Designing a nanobody against ribonuclease VapC

The target was ribonuclease VapC from Comamonadaceae: MASPRRQSSHRPPGKDGHVVLVDTHIISELMRRNPDPKVMEWFGRTPSIAVSVVTVDEIVYELSRRAMQPLRQRFDEFLVNIQILDLDYRIARRAGELRGALAAHGIVRHPSDMHIAATAQVHALTLVTRNVREFENCGIPLLNPYGG

The starting nanobody, numbered sequentially, was: QVQLQESGGGLVQAGGSLRLSCAASGSIYRIFYAGWYRQAPGKEREFVAGIFSSGSESYADSVKGRFTISRDNAKNTVYLQMNSLKPEDTAVYYCAVYVTLVTGGKGRRKRSRNYWGQGTQVTVSS

Structure prediction before any mutation:
């Protein structure tokens, strides 16, 4: 009998998903000295993570503005260990379509968020973010590892 | 491919200590993150402790002050020192590592993945 295979004991850890796209908040959390345990639980279950060049822009801007060399080195080490997704023509075009369609329905979004959403959509990735509200109506799967 | 071997589990009296080890082998360029997770019967798996290549550590509230995570990069091994053990710590303990694999060509360190061990039983008796 093919008994119901419980995901708990027989499913290898790390087979629950695929590459996921993380935003700036998630990267910042993982770099903290004492990251939120809920985020760490999620991170352990995730096979692989990727980040958009838009997030790289945002974090490098923050670190450059604050002139914090130890944090800059930590971020650079982080980037070496994860996948970085470029903003190419396909993604830029899709971001414009998303932002325009939402605006036609009275929903105004920042271009940076639409670039991230389009990156997730073009690569068929779940977007992991604390700010799920900013990405509702973009037609992409969302995950908030903080539980909200 | 990467393989993880946990060891160091067993039966111990409350108040005792155990040291878990997780040795990673295979075509590993770097262990970016390593963590210990545990699952008691009938419960969901929970985070216990984690450590990044930067040295940043994180602990679940229930184990702070009693457990210490550490790593030996030369041996690709991660440790969990568990002191002042309680019956509530009884669980299967799993090692998870997020590694960058050795690959050929340009961008050869871009294949990063989480891998998990098979688990080691820790039983704390009263």
């Amino acid at each position: 009998m093919a008994s119901p295979r419980r995901q708990s004991s027989h499913r290898p850890p790390g087979k629950d998903g695929h590459v996921v796209l993380v935003d700036t908040h998630i990267i910042s959390e993982l770099m903290r000295r004492n990251p939120d345990p809920k985020v760490m639980e999620w991170f352990g279950r995730t096979p692989s993570i990727a980040v958009s060049v838009v997030t790289v822009d945002e974090i490098v801007y923050e670190l450059s503005r604050r002139a914090m060399q130890p944090l800059r080195q930590r971020f650079d080490e982080f980037l070496v260990n994860i996948q970085i997704l470029d903003l190419d023509y396909r993604i830029a075009r899709r971001a414009g379509e998303l932002r325009g369609a939402l605006a036609a329905h009275g929903i105004v979004r920042h271009p940076s968020d639409m670039h991230i959403a389009a990156t997730a959509q073009v690569h068929a990735l779940t977007l992991v973010t604390r700010n799920v509200r900013e990405f509702e109506n973009c037609g992409i799967p969302l995950l908030n590892p903080y539980g909200g | 491919q990467v393989q993880l071997q946990e060891s160091g589990g067993g039966l111990v009296q409350a108040g005792g200590s155990l040291r878990l080890s997780c040795a990673a082998s295979g075509s590993i360029y770097r262990i970016f993150y390593a963590g210990w997770y545990r699952q008691a019967p009938g419960k969901e798996r929970e985070f216990v402790a984690g450590i990044f290549s930067s040295g940043s550590e994180s602990y679940a509230d229930s184990v702070k002050g009693r457990f210490t995570i550490s790593r030996d990069n030369a041996k690709n091994t991660v440790y969990l020192q568990m002191n002042s053990l309680k019956p509530e710590d009884t669980a299967v303990y799993y090692c998870a590592v997020y590694v960058t694999l050795v690959t050929g060509g340009k961008g050869r360190r871009k294949r990063s993945r989480n891998y998990w061990g098979q688990g080691t039983q820790v039983t704390v008796s009263s």

All structures and effects on binding here are predictions, not measurements, and may be mistaken.

Round 1. F32R+S54I scored far below the starting design. Originally, F32 in the nanobody's CDR1 lay against target F78 and N81, and S54 in CDR2 against target R74. The variant could not be placed reliably, so its contacts were unknown. Trading an aromatic ring for a charge may have been costly, but this round could not separate the two substitutions.

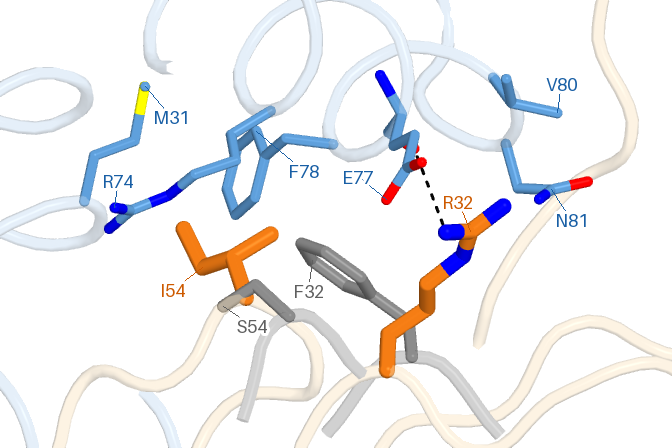
F32R+S54I near target R74, E77, F78 and N81, with old side chains in gray, new ones in orange and target residues in blue. Only one of the repeated predictions is pictured each time, with dashes for its possible hydrogen bonds; only those that persist from model to model count as bonds in the text.

Round 2. F52S+S54K was predicted to impair binding severely. In CDR2, F52 had covered target L30, M40 and F43, a hydrophobic patch that serine is too small and polar to fill. Lysine at position 54 might also have repelled target R74. No dependable model of the complex emerged to check either idea, and the starting design remained the running best.

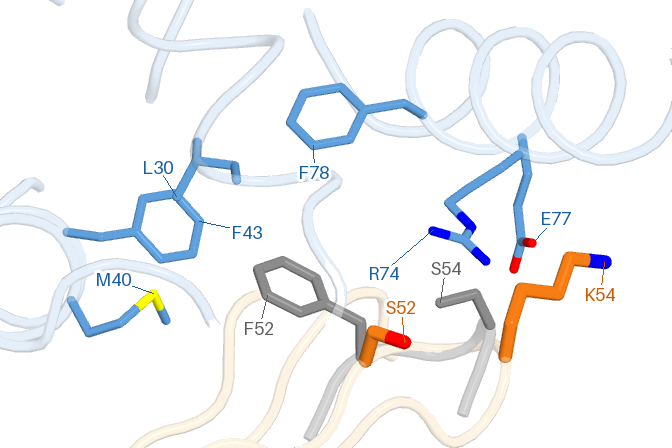
F52S+S54K laid onto the earlier design's pose, with target L30, M40, F43 and R74.

Round 3. S112P, in CDR3, scored level with the running best and was not kept. Serine had hydrogen-bonded to the backbone of target N81 and, through its own backbone, to target S48. Proline preserved the S48 bond and simply rested against N81, suggesting that the serine hydroxyl was dispensable.

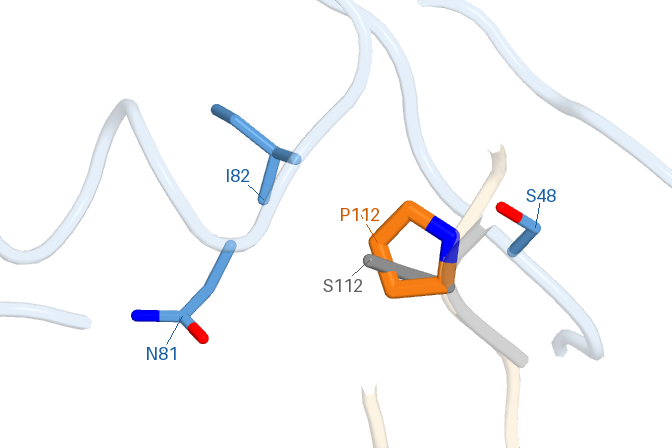
S112P beside target S48, N81 and I82.

Round 4. Y98R+R109Y, both in CDR3, made little difference in silico and was set aside. Y98 had hydrogen-bonded to target S48 and the I49 backbone. Arginine bonded instead to the target backbone at F43, T46 and P47, while still leaning on F43. Y109 added a contact with target V80, but nanobody S112 and N114 lost hydrogen bonds, so gains and losses may have cancelled.

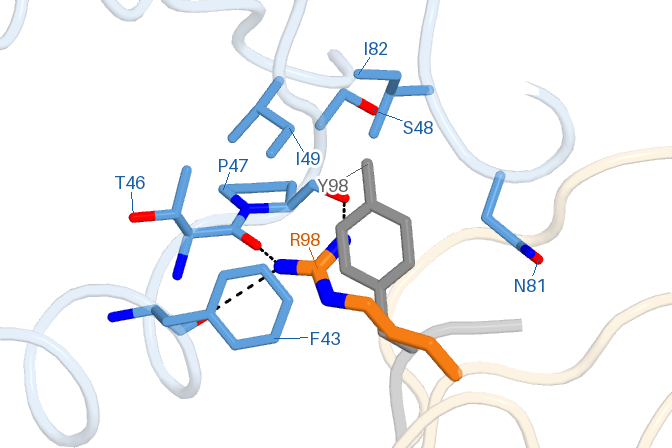
Y98R among target F43, T46, P47, S48 and I49.

Round 5. With S112H, predicted binding was essentially unchanged. Histidine retained serine's hydrogen bonds, added one to the backbone of target I82, and lay along target N81, I82 and Q83. Elsewhere, nanobody S54 lost touch with target R74. A larger footprint here brought no clear benefit, and serine stayed.

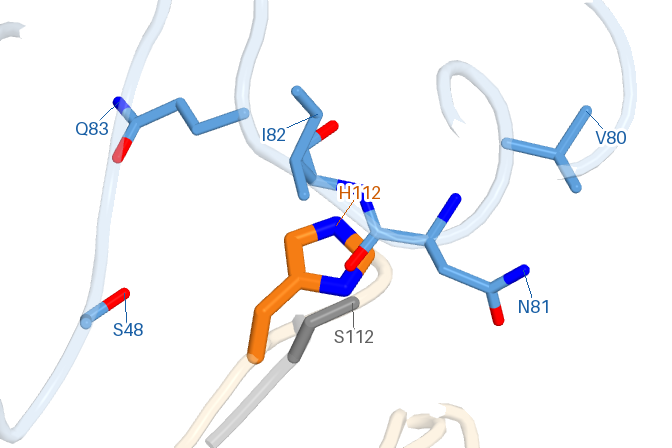
S112H with target S48, N81, I82 and Q83.

Round 6. R30Y+F32W came out even with the running best in the prediction and was not adopted. Position 30 in CDR1 only grazed target E77 and N81 with either side chain. Tryptophan kept the contacts of F32 with target F78 and N81 and also reached F43 and I82. The site apparently had room for a larger, mostly nonpolar ring.

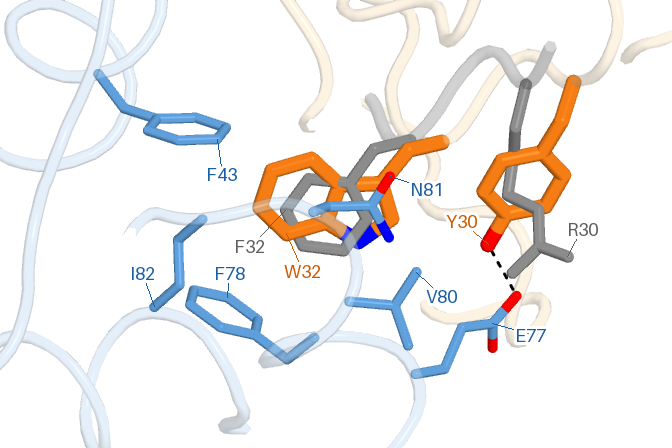
R30Y+F32W near target F43, E77, F78, N81 and I82.

Round 7. S54I outperformed the starting design in silico and became the running best. Where serine had met only target R74, isoleucine nestled against target M31, E77 and F78 and bonded to R74 through its backbone. Its branched hydrocarbon probably suited the methionine and phenylalanine. Nearby, nanobody S56 gained a hydrogen bond to the backbone of target L30, while nanobody S53 lost its bond to target E77. The result also pointed to F32R as the problem in round 1.

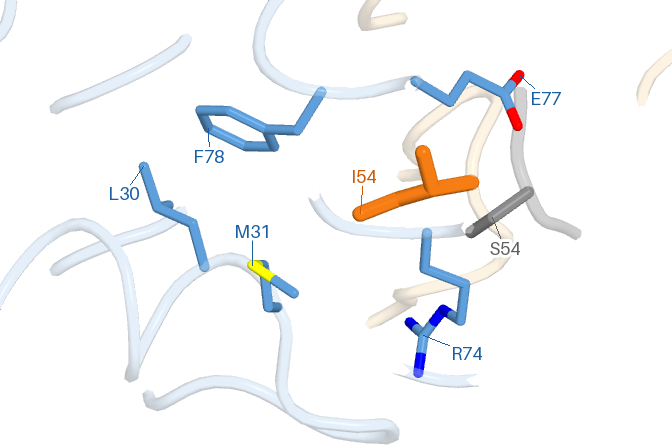
S54I with target M31, R74, E77 and F78.

Round 8. I51D+R113N came out behind the new running best in the prediction. I51 in CDR2 had brushed target M40, whereas aspartate made no lasting contact. N113 in CDR3 settled against target P47, which arginine had only skimmed. Nanobody Y37 and S56 lost hydrogen bonds to the target backbone. Position 51 usually faces a nanobody's core, so a charge there may have unsettled CDR2, though neither substitution was tested alone.

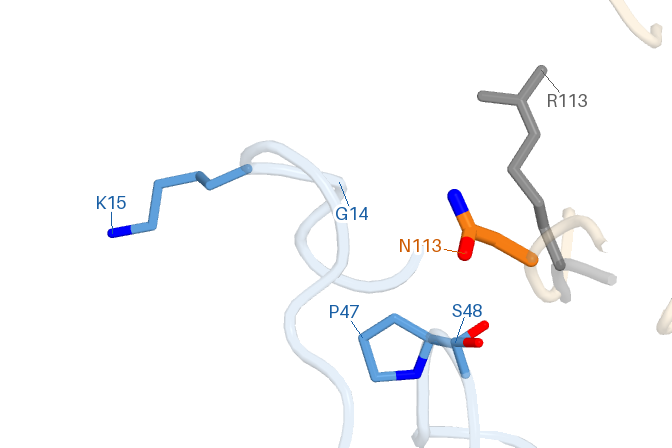
R113N near target K15, P47 and S48.

Round 9. G50Y+Y59F underperformed in silico by a wide margin. These CDR2 positions had made only glancing contacts, G50 with target M40 and Y59 with target P37, and the variant had no trustworthy placement. A bulky ring in place of glycine could have crowded the interface, which seemed a likelier cause than losing the Y59 hydroxyl, but this remained an inference.

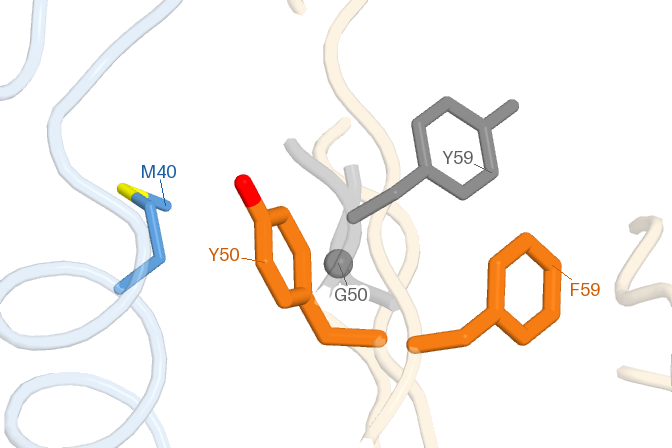
G50Y+Y59F with target M40.

Round 10. I54A scored below the running best. Alanine gave up the packing of isoleucine against target M31, E77 and F78, leaving only faint contact with R74 and E77. Nanobody S56 also lost its hold on target P35 and the backbones of L30 and R32. As in round 7, a sizeable hydrophobic side chain seemed to seat the neighbouring loop as well as itself.

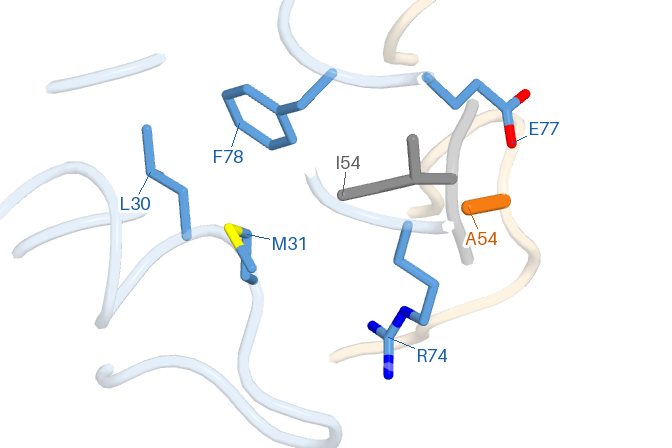
I54A beside target M31, R74, E77 and F78.

Round 11. Y33F+Y115P was predicted neither to improve nor to impair binding, and was dropped. Phenylalanine in CDR1 still touched target M40, F43 and G44, but lacked tyrosine's hydrogen bond to the M40 backbone. Position 115 in CDR3 had no stable contact before or after. The nanobody shifted on the target and exchanged several contacts, which may have offset the missing bond.

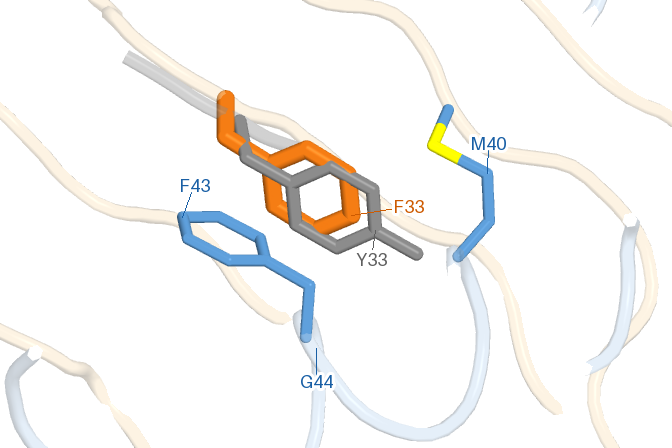
Y33F against target M40, F43 and G44.

Round 12. Y59P scored about the same as the running best and was not carried forward. Proline, like tyrosine, scarcely reached target P37. Nanobody F52 gained contact with target F78, while framework Y37 lost hydrogen bonds to the target backbone. Tolerance of so drastic a substitution strengthened the suspicion that G50Y had caused the drop in round 9.

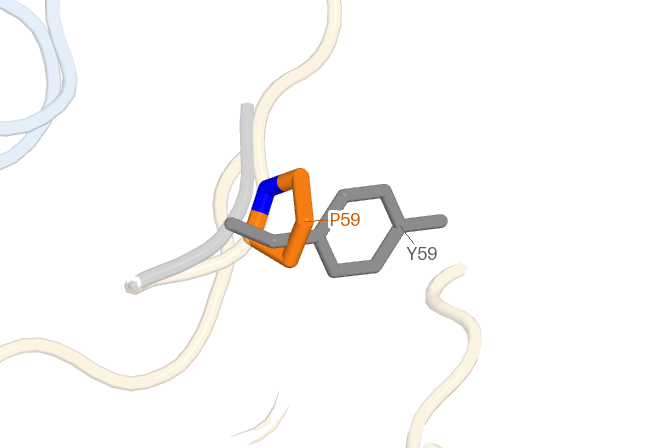
Y59P, with no target residue close enough to be drawn.

Round 13. S58A+R113E left the prediction much as it was, and the running best stood. Alanine in CDR2 lost serine's hydrogen bond to the backbone of target P35 but stayed against P35 and M40. Position 113 remained at the fringe, near target P47, despite its reversed charge. Neither the hydroxyl nor the positive charge appeared essential, making I51D the likelier culprit in round 8.

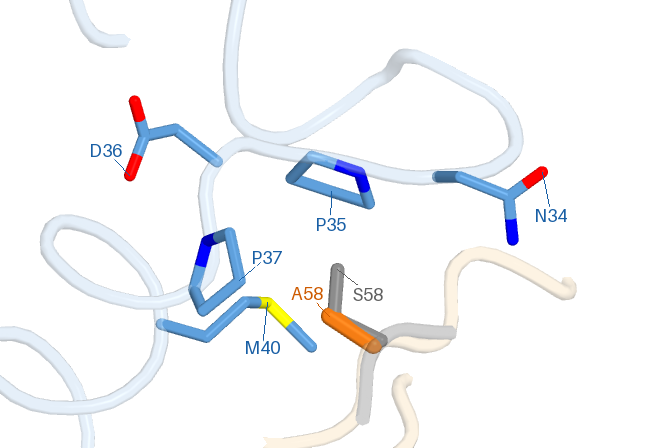
S58A near target N34, P35, P37 and M40.

Round 14. F32Y fell far behind the running best in the prediction. Tyrosine touched the same target residues as phenylalanine, F43, F78 and N81, so its own contacts did not explain the drop. Elsewhere, nanobody I54 parted from target F78, and nanobody E57 lost a hydrogen bond to target N34. Possibly the added hydroxyl fitted poorly in these largely nonpolar surroundings and disturbed the seating of CDR2.

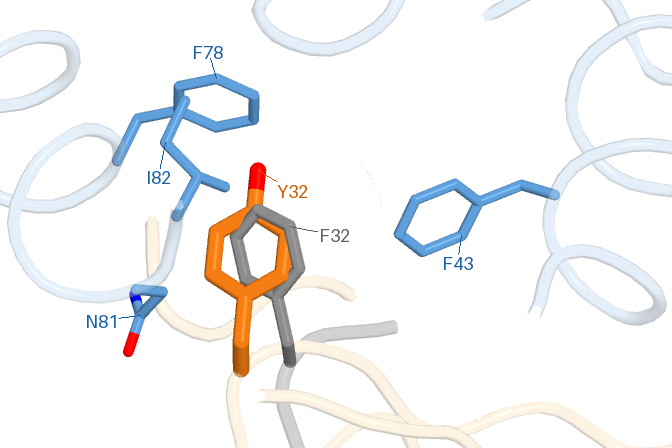
F32Y with target F43, F78, N81 and I82.

Round 15. F32L performed on a par with the running best in silico. Leucine no longer reached target F43 but held on to F78 and N81, and nanobody F52 picked up contact with target F78. Position 32 therefore seemed to need nonpolar bulk more than an aromatic ring. Phenylalanine was retained.

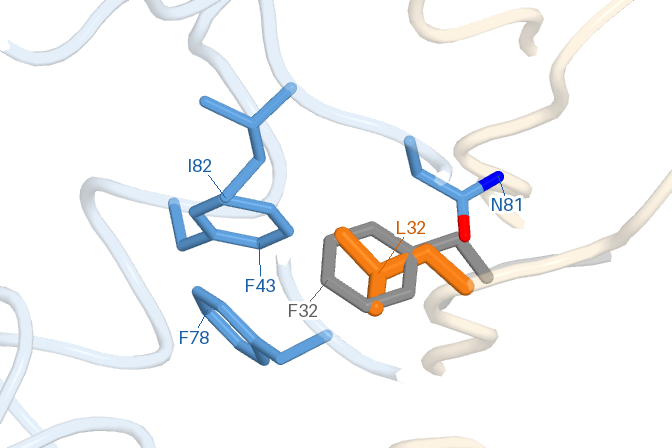
F32L with target F43, F78, N81 and I82.

Round 16. Y29F+I51V was predicted to improve binding, and both substitutions joined S54I in the running best. Y29 in CDR1 had lightly touched target V80, as I51 had target M40, but neither replacement made a persistent contact. A hydrogen bond from the backbone of nanobody R45 to target R45 also disappeared. The contacts thus did not explain the gain. An effect on loop shape was conceivable, but neither substitution could be credited individually.

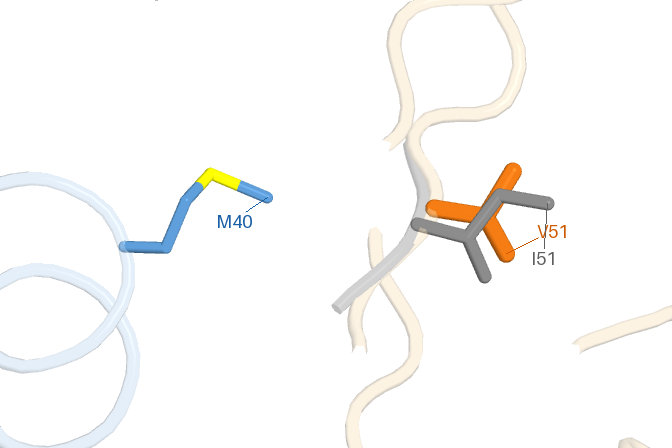
I51V near target M40.

Round 17. F32R scored far below the running best. Phenylalanine had rested on target F78 and N81, whereas the arginine variant gave no credible binding arrangement. This isolated the substitution suspected in round 1. Together with the leucine, tryptophan and tyrosine variants, it suggested that the site accepted nonpolar groups of different sizes but not a hydroxyl or a charge at the tip.

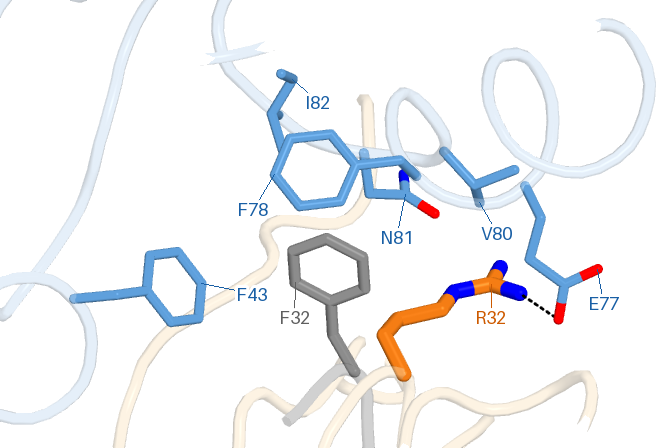
F32R near target F43, E77, F78 and N81.

The best design overall carried Y29F+I51V+S54I, had a confidently modelled interface and scored far above the start: QVQLQESGGGLVQAGGSLRLSCAASGSIFRIFYAGWYRQAPGKEREFVAGVFSIGSESYADSVKGRFTISRDNAKNTVYLQMNSLKPEDTAVYYCAVYVTLVTGGKGRRKRSRNYWGQGTQVTVSS

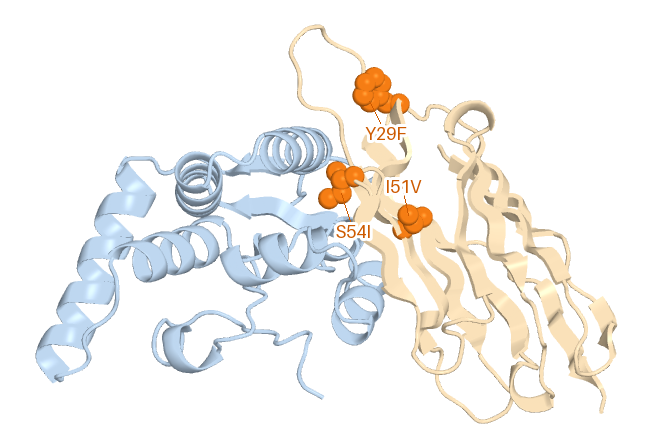
The whole final complex, with the target in pale blue, the nanobody in pale orange and the Y29F+I51V+S54I side chains as orange spheres.

Against this target, the predictions favored a binder that covered the hydrophobic surface formed by target L30, M31, M40, F43 and F78. Nanobody F32, Y33, F47, F52 and I54 did that job. The clearest preferences were for a substantial hydrophobic side chain at position 54, where isoleucine beat serine and alanine, and a nonpolar one such as phenylalanine or leucine at position 32. F29 and V51 were favored as a pair, without steady contacts of their own.

Around this core, nanobody Y37, S56, E57, S58, Y98, S112, N114 and W116 hydrogen-bonded to the target backbone, and T100 to target N81. Of these, positions 58, 98 and 112 accepted other side chains without predicted gain, and the rest went untested. The predictions argued against arginine or tyrosine at position 32 and against shrinking I54. Less certainly, because the evidence came from paired substitutions, they also disfavored bulk at position 50, a negative charge at 51, and serine at 52 combined with lysine at 54.